Scientist: The target is an AraC-type arabinose-binding/dimerisation domain-containing protein from Sphingomonas sp. Ant20: MDLQFHHERMNDQFEKWHILGLPFDCAIHHFTGPDQGDPHDHPFNFTSHILAGGYTEEVFSPTGAAALVYRHPGTAHQVRATHIHRIIDLPLGDCWTLILAGPHERETRFWRFSDGIQSRAWHESDWTRHDIISDLAA

The starting binder is an antibody Fv, numbered sequentially along each chain: VH: QVQLVESGGGLVKPGGSLRLSCVSSGFTVSRYTMSWVRQAPGGGLEWVANIYTDEGTIYYVDSVKGRFTSSRDNTKNSLFLQLNSLRAEDTGIYYCTRLATPPFNWGQGTLVTVSS VL: DVVLTQSPLSLPVILGQPASISCRSSQSLLLFDGNSYLNWFQQRPGQSPRRLIYKALMRASGVPERFSGSGSGTDFTLEISRVEAEDVGIYYCMQDLLPPYTFGQGTKVEIK

Structure prediction before any mutation:
Amino acid sequence: MDLQFHHERMNDQFEKWHILGLPFDCAIHHFTGPDQGDPHDHPFNFTSHILAGGYTEEVFSPTGAAALVYRHPGTAHQVRATHIHRIIDLPLGDCWTLILAGPHERETRFWRFSDGIQSRAWHESDWTRHDIISDLAA
Amino acid sequence: QVQLVESGGGLVKPGGSLRLSCVSSGFTVSRYTMSWVRQAPGGGLEWVANIYTDEGTIYYVDSVKGRFTSSRDNTKNSLFLQLNSLRAEDTGIYYCTRLATPPFNWGQGTLVTVSS
Amino acid sequence: DVVLTQSPLSLPVILGQPASISCRSSQSLLLFDGNSYLNWFQQRPGQSPRRLIYKALMRASGVPERFSGSGSGTDFTLEISRVEAEDVGIYYCMQDLLPPYTFGQGTKVEIK
């Protein structure tokens, strides 16, 4: 089976190369700058191999508590589909990662925590509130 | 604002040549795959060439391979399509476009007519 | 190459009524990210094509809510919930999963 590539540029700072024709699902990701938008999660569980560079990510709990994590070149880590994060810095310049994807299980969502807990699917314009305090205040 | 403006179309006899240009603004052209798409008089659309990022890799559809040559000048945010050995079936509106997800942008098109 | 087949090729419509256009792909357009890489374009008379739908389901910015896309893999549908006079034109499906990117034949929408 011949290998084929699907290139998708998401914005000025991020592009993907999906690799087709292998018995497993994988992609190359290339980052040249931090994420420009809200924190997000993922459509599948995956293993990320940091091939070059590295990145600092802001990782969010479901309630919005945040922590910083640095991912070193030459390392690998597991990412759950529900992992909410955004890349905030590339201390070593351009970052290249190899993504080994598990089965697709959900849509990527964007998250906001500044006015209760809100999310939207990546393709929606309206935000869904998850803030139980708003429900009680009614 | 992203803009794409094509030029260089015209009337030419079979076997002739034209050079199309696409001037872009509002984005860093070197970061995007750029494409030429043409539309035949009957409405059919055909993806003619993909000019991948600054590695110089260019895909051509088989019907134009060897006759058309595309290039980009990233310092001037410009794409070029050299049309050689033109045939009647090359007649159509030629569009320049930027490949991205999202948005997906088209230029306004430039008319190429190949007629005796 | 991926072949896209649209049905119908000519679609007379009644203002205010729903309309539907089908696109069938010779190969699955579904990627492991869960997206199907199928687009719908509208071309009004005398204008460049413009994108209505991308990734099978996503309405492009500025596109009215009456347009919606559905389907996955090989079978896709564009729906107009209530046709307006400005919806006259030719509609194309297009795949951007595998080069060469390819288009359907087009569906001409006209008011009855």

What does the site look like?

Colleague: Structures and outcomes here are all computed, with nothing measured in a lab. Both antibody chains meet a target strand running through His6, His7, Glu8 and Arg9. Light-chain Lys55 forms a salt bridge with target Glu8, light-chain Phe32 lies against a target patch including His18 and Phe44, and light-chain Met58 covers target Trp122 and His123.

Scientist: The first trial is light-chain Leu31Asn, in CDR-L1, where the leucine rests against target His18. Does predicted binding get worse or better?

Colleague: Far worse, most likely. The variant cannot be placed reliably on the target, so its contacts are unknown. A polar amide may be a poor replacement for leucine's nonpolar surface.

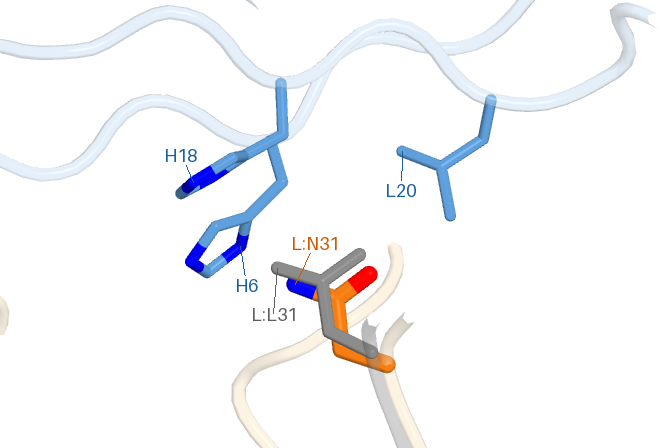
Light-chain Leu31Asn is overlaid on the earlier pose, with the old side chain gray, the new one orange, and target His6, His18 and Leu20 blue. Throughout, dashed lines are the polar contacts of just the one model drawn; the discussion ignores those that don't recur across predictions.

Scientist: Light-chain Asp96Ser and Pro99Tyr come together in CDR-L3. The aspartate makes a backbone hydrogen bond to target His6, and the proline grazes target Phe5. Is the variant predicted to improve on the running best?

Colleague: Yes, an improvement, and both substitutions are carried forward. The serine only brushes target His6, while the tyrosine lies against target Gln4 and His6 and makes a backbone hydrogen bond to that glutamine. Heavy-chain Tyr52 also gains contact with target His7 and Trp17, though some contacts elsewhere go. Replacing proline frees a backbone amide and may let the loop fit better, but neither substitution can take sole credit.

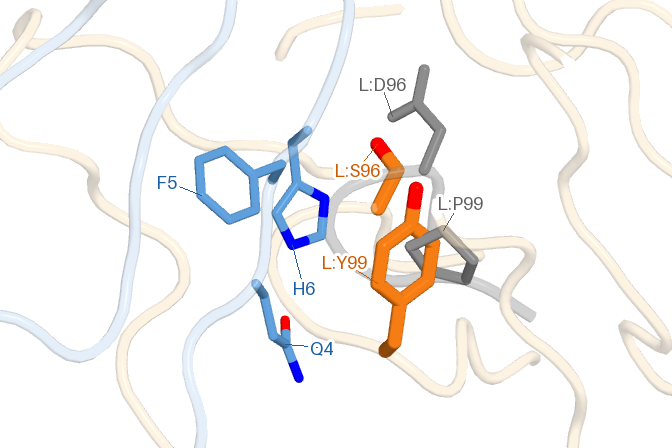
Light-chain Asp96Ser and Pro99Tyr are shown with target Gln4, Phe5 and His6.

Scientist: Heavy-chain Thr101Ser changes a CDR-H3 residue that touches target Glu8. How does it stack up against the running best?

Colleague: Roughly level in predicted binding, so threonine stays. The serine contacts target Arg9 and hydrogen-bonds to its backbone, while heavy-chain Tyr52 loses target His7. These changes may offset each other.

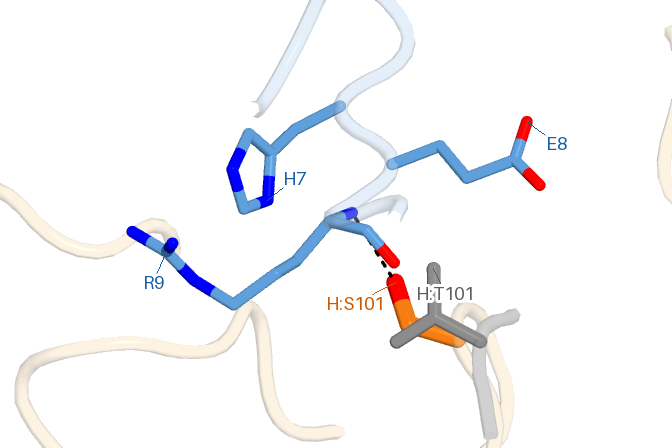
Heavy-chain Thr101Ser is shown with target His7, Glu8 and Arg9.

Scientist: Light-chain Tyr101Val replaces a CDR-L3 tyrosine that only skims target His6. Is complex formation favoured or disfavoured?

Colleague: Strongly disfavoured in the prediction, with no dependable bound arrangement. So faint a contact doesn't explain that. Perhaps the ring supports the loop or the pairing of the antibody chains.

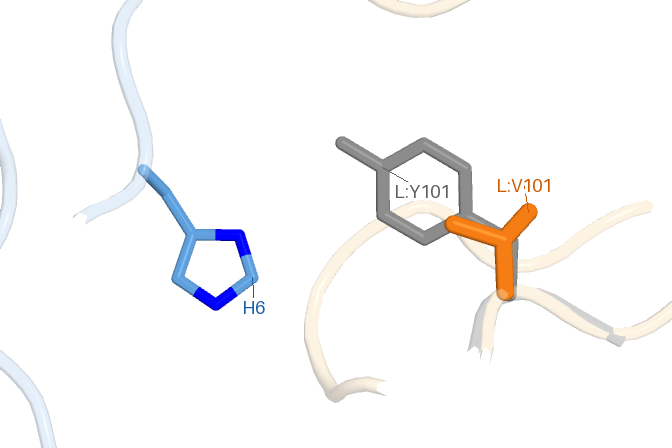
Light-chain Tyr101Val is overlaid on the earlier pose beside target His6.

Scientist: Light-chain Asp33, in CDR-L1, lightly touches target His18, Pro43, Phe44 and His104. Does Asp33Lys strengthen binding?

Colleague: No, predicted binding gets much weaker, and no trustworthy complex emerges. A long, positive side chain may be unwelcome near target Lys16.

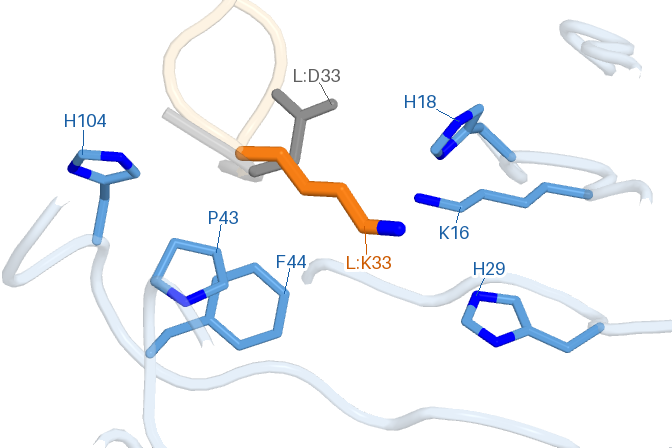
Light-chain Asp33Lys is shown with target Lys16, His18, His29, Pro43, Phe44 and His104.

Scientist: Heavy-chain Leu99Glu alters a CDR-H3 residue with no consistent target contact. Does binding get worse or better?

Colleague: Better, the prediction says, and this becomes the running best. The glutamate has no consistent target contact either. Elsewhere, heavy-chain Thr101 gains a hydrogen bond to target Glu8, and light-chain Phe32 and Tyr37 settle against target His18 and His6 respectively, while other hydrogen bonds disappear. The benefit is presumably indirect, perhaps through loop shape.

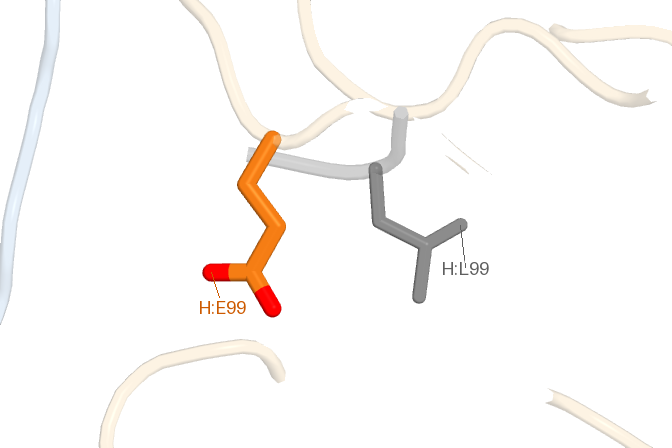
Heavy-chain Leu99Glu is shown with no target residue close enough to draw.

Scientist: Heavy-chain Thr33Asn, in CDR-H1, comes with light-chain Asp33Phe. The threonine hydrogen-bonds to target His7, and the aspartate now sits near the like charge of target Glu8. Is the pair a predicted improvement?

Colleague: No, a large step backward. The asparagine keeps the hydrogen bond, and the phenylalanine meets target His18, Ala27 and Phe44. However, heavy-chain Tyr52 loses its hold on target Phe5, His7 and Trp17. New packing in one place may disturb the fit in another, though the blame can't be assigned to either substitution.

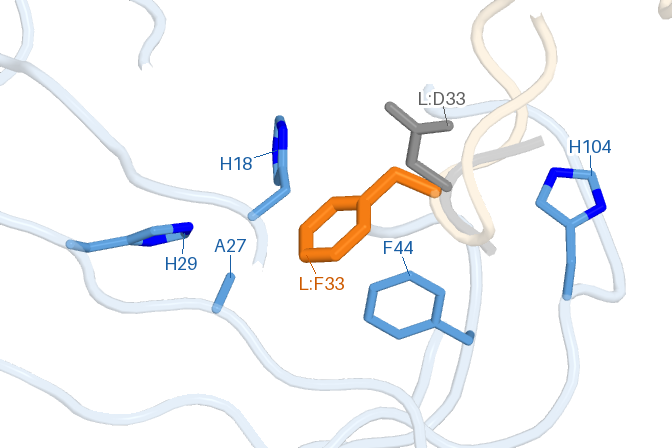
Light-chain Asp33Phe is shown with target His18, Ala27, His29, Phe44 and His104.

Scientist: Next are light-chain Tyr37Ser and Tyr99Asp. The first tyrosine, in CDR-L1, leans on target His6 and hydrogen-bonds to target Glu8; the second has a backbone hydrogen bond to target Gln4. How does the variant compare with the running best?

Colleague: Far behind it in predicted binding. The serine scarcely reaches target His6, and the aspartate scarcely reaches target Gln4. Heavy-chain Arg31 and Tyr52 lose contacts too. Removing both rings may loosen the wider interface, but this trial can't separate their effects.

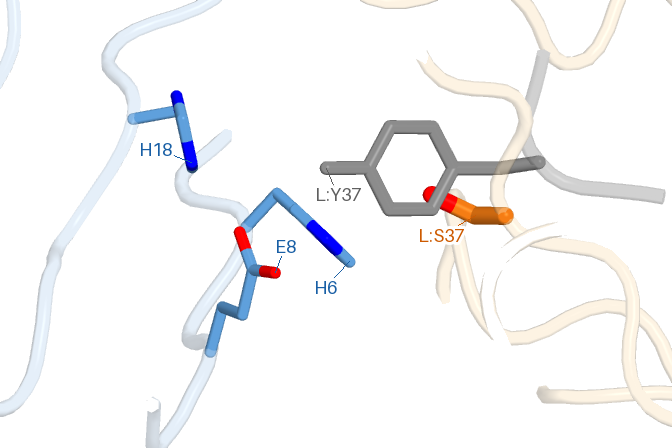
Light-chain Tyr37Ser is shown with target His6, Glu8 and His18.

Scientist: Light-chain Asp33Ser removes the negative charge near target Glu8. Does that favour or disfavour the complex?

Colleague: Neither; predicted formation is about the same, and aspartate stays. The serine just grazes target Pro43, Phe44 and His104. The like-charge pairing seems to cost little.

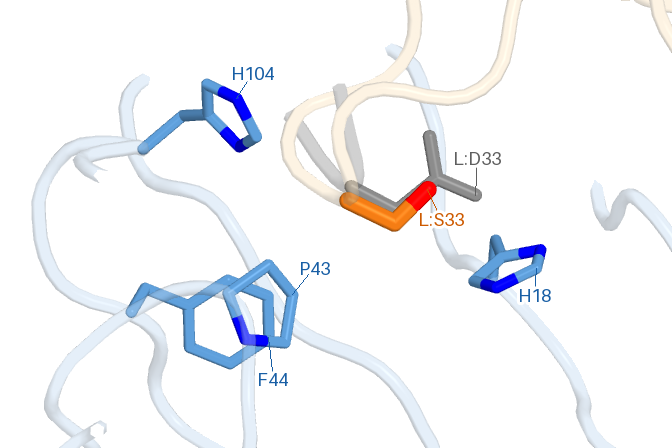
Light-chain Asp33Ser is shown with target His18, Pro43, Phe44 and His104.

Scientist: Light-chain Leu98, in CDR-L3, rests on target Met1. Does Leu98Phe strengthen binding?

Colleague: No, binding is expected to weaken. The phenylalanine keeps target Met1 and adds target Leu20, but heavy-chain Tyr52 loses target His7. The bulkier ring may shift the binder enough to outweigh the added packing.

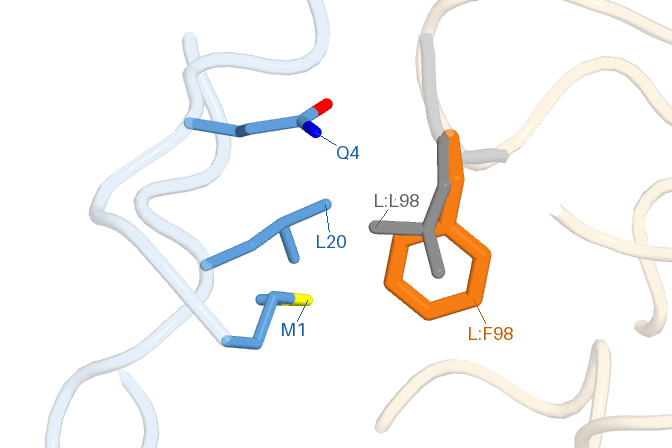
Light-chain Leu98Phe is shown with target Met1, Gln4 and Leu20.

Scientist: Now light-chain Tyr37Ser comes alone, replacing the tyrosine that contacts target His6 and Glu8. Is predicted binding worse or better?

Colleague: Most likely neither, so tyrosine stays. The serine hardly touches target His6, while light-chain Asp33 gains a backbone hydrogen bond to target His104, which may compensate. The earlier pair's large loss therefore probably comes from light-chain Tyr99Asp or from the combination.

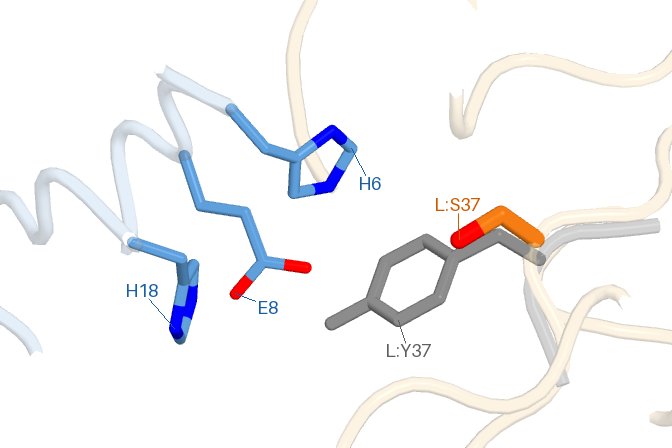
Light-chain Tyr37Ser is shown beside target His6, Glu8 and His18.

Scientist: Light-chain Asn35Ile changes a CDR-L1 residue lying against target Trp122. Is it predicted to improve on the running best?

Colleague: Yes, an improvement, and it is carried forward. The isoleucine touches the same tryptophan, with no contacts gained or lost elsewhere. A branched hydrocarbon plausibly suits the indole ring better than an amide, which is costly to pull away from water.

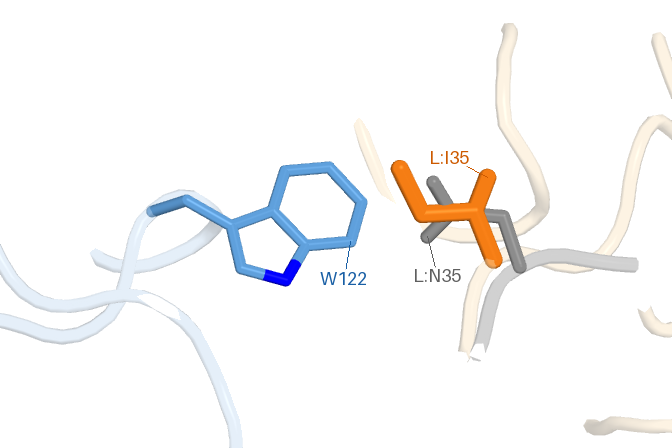
Light-chain Asn35Ile is shown with target Trp122.

Scientist: Light-chain Tyr99Ser replaces the tyrosine whose backbone bonds to target Gln4. How does it stack up against the running best?

Colleague: Behind it on modelled binding. The serine keeps that bond, but heavy-chain Tyr52 loses target Phe5, and heavy-chain Arg31 loses its salt bridge to target Asp12. The ring may help position the neighbouring heavy chain.

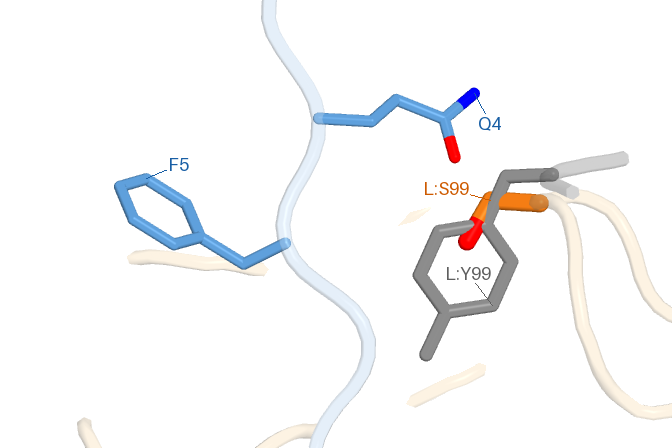
Light-chain Tyr99Ser is shown with target Gln4 and Phe5.

Scientist: Besides that salt bridge, heavy-chain Arg31 in CDR-H1 lies against target Arg9 and makes a backbone hydrogen bond to it. Is complex formation favoured or disfavoured by Arg31Ser?

Colleague: Neither, as computed, so arginine stays. The serine retains only the backbone bond. Perhaps the salt bridge adds little, or repulsion from target Arg9 offsets it.

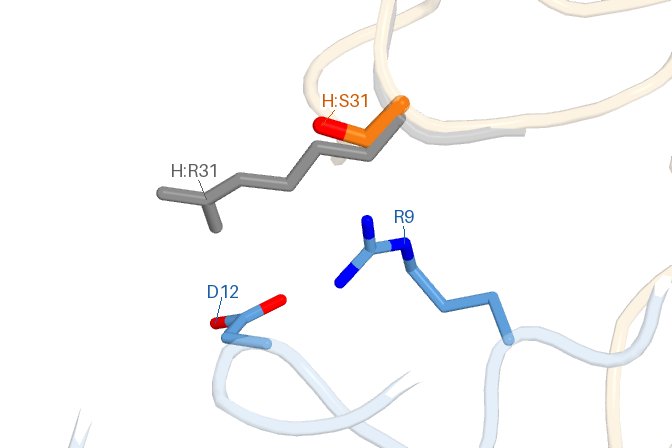
Heavy-chain Arg31Ser is shown with target Arg9 and Asp12.

Scientist: Light-chain Ser96Val and Tyr99Ser change residues with backbone hydrogen bonds to target His6 and Gln4 respectively. Does the pair strengthen binding?

Colleague: No, predicted binding gets weaker. Both bonds survive, but heavy-chain Tyr52 loses target Phe5 and His7. This resembles light-chain Tyr99Ser alone, so the valine offers no evident rescue.

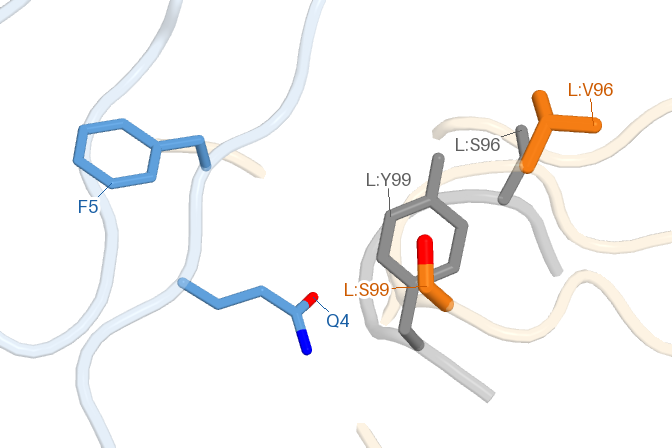
Light-chain Ser96Val and Tyr99Ser are shown with target Gln4 and Phe5.

Scientist: Light-chain Asp33Glu lengthens the acidic side chain near target Glu8. Does predicted binding get worse or better?

Colleague: Most likely neither, and the running best stands. The glutamate forms a salt bridge with target Lys16, hydrogen-bonds to target His18, and lies against that histidine and target Phe44. It remains near target Glu8, and the cost of ordering and desolvating it may cancel the gains.

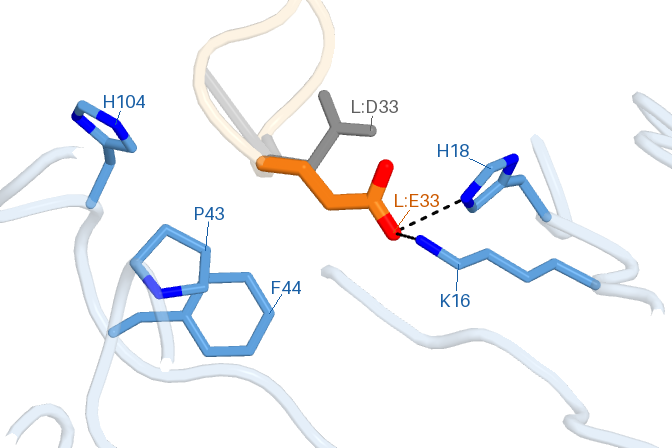
Light-chain Asp33Glu is shown with target Lys16, His18, Pro43, Phe44 and His104.

Scientist: Which design is best overall?

Colleague: The one carrying heavy-chain Leu99Glu with light-chain Asn35Ile, Asp96Ser and Pro99Tyr. It is predicted to bind far better than the start, with a confidently modelled interface: VH: QVQLVESGGGLVKPGGSLRLSCVSSGFTVSRYTMSWVRQAPGGGLEWVANIYTDEGTIYYVDSVKGRFTSSRDNTKNSLFLQLNSLRAEDTGIYYCTREATPPFNWGQGTLVTVSS VL: DVVLTQSPLSLPVILGQPASISCRSSQSLLLFDGISYLNWFQQRPGQSPRRLIYKALMRASGVPERFSGSGSGTDFTLEISRVEAEDVGIYYCMQSLLYPYTFGQGTKVEIK

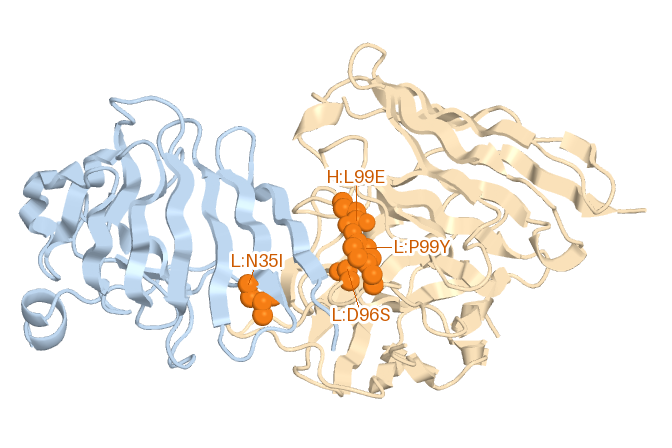
The whole final complex shows the target in pale blue, the binder in pale orange, and side chains differing from the start as orange spheres.

Scientist: What does this target want from a binder?

Colleague: The predictions favour hydrogen bonds along the target strand from Gln4 to Arg9, supplied by heavy-chain Thr33, Tyr52 and Thr101 and by backbone groups from both chains, with light-chain Lys55 pairing with target Glu8. Heavy-chain Tyr52 loses contacts in several poorer variants, though it is never itself substituted.

Around that strand, they favour nonpolar side chains: light-chain Leu31 and Phe32 at target His18, and light-chain Ile35 and Met58 at target Trp122. Of those, only positions 31 and 35 are tested. They also favour tyrosine at light-chain 99 and 101 and glutamate at heavy-chain 99, probably for indirect support.

Serine is tolerated individually at heavy-chain 31 and 101 and light-chain 33 and 37. In the light chain, the predictions argue against asparagine at 31, lysine at 33, phenylalanine at 98, and removing the rings at 99 or 101. Extra local contacts alone don't ensure better predicted binding, especially when the heavy chain's fit along the strand suffers.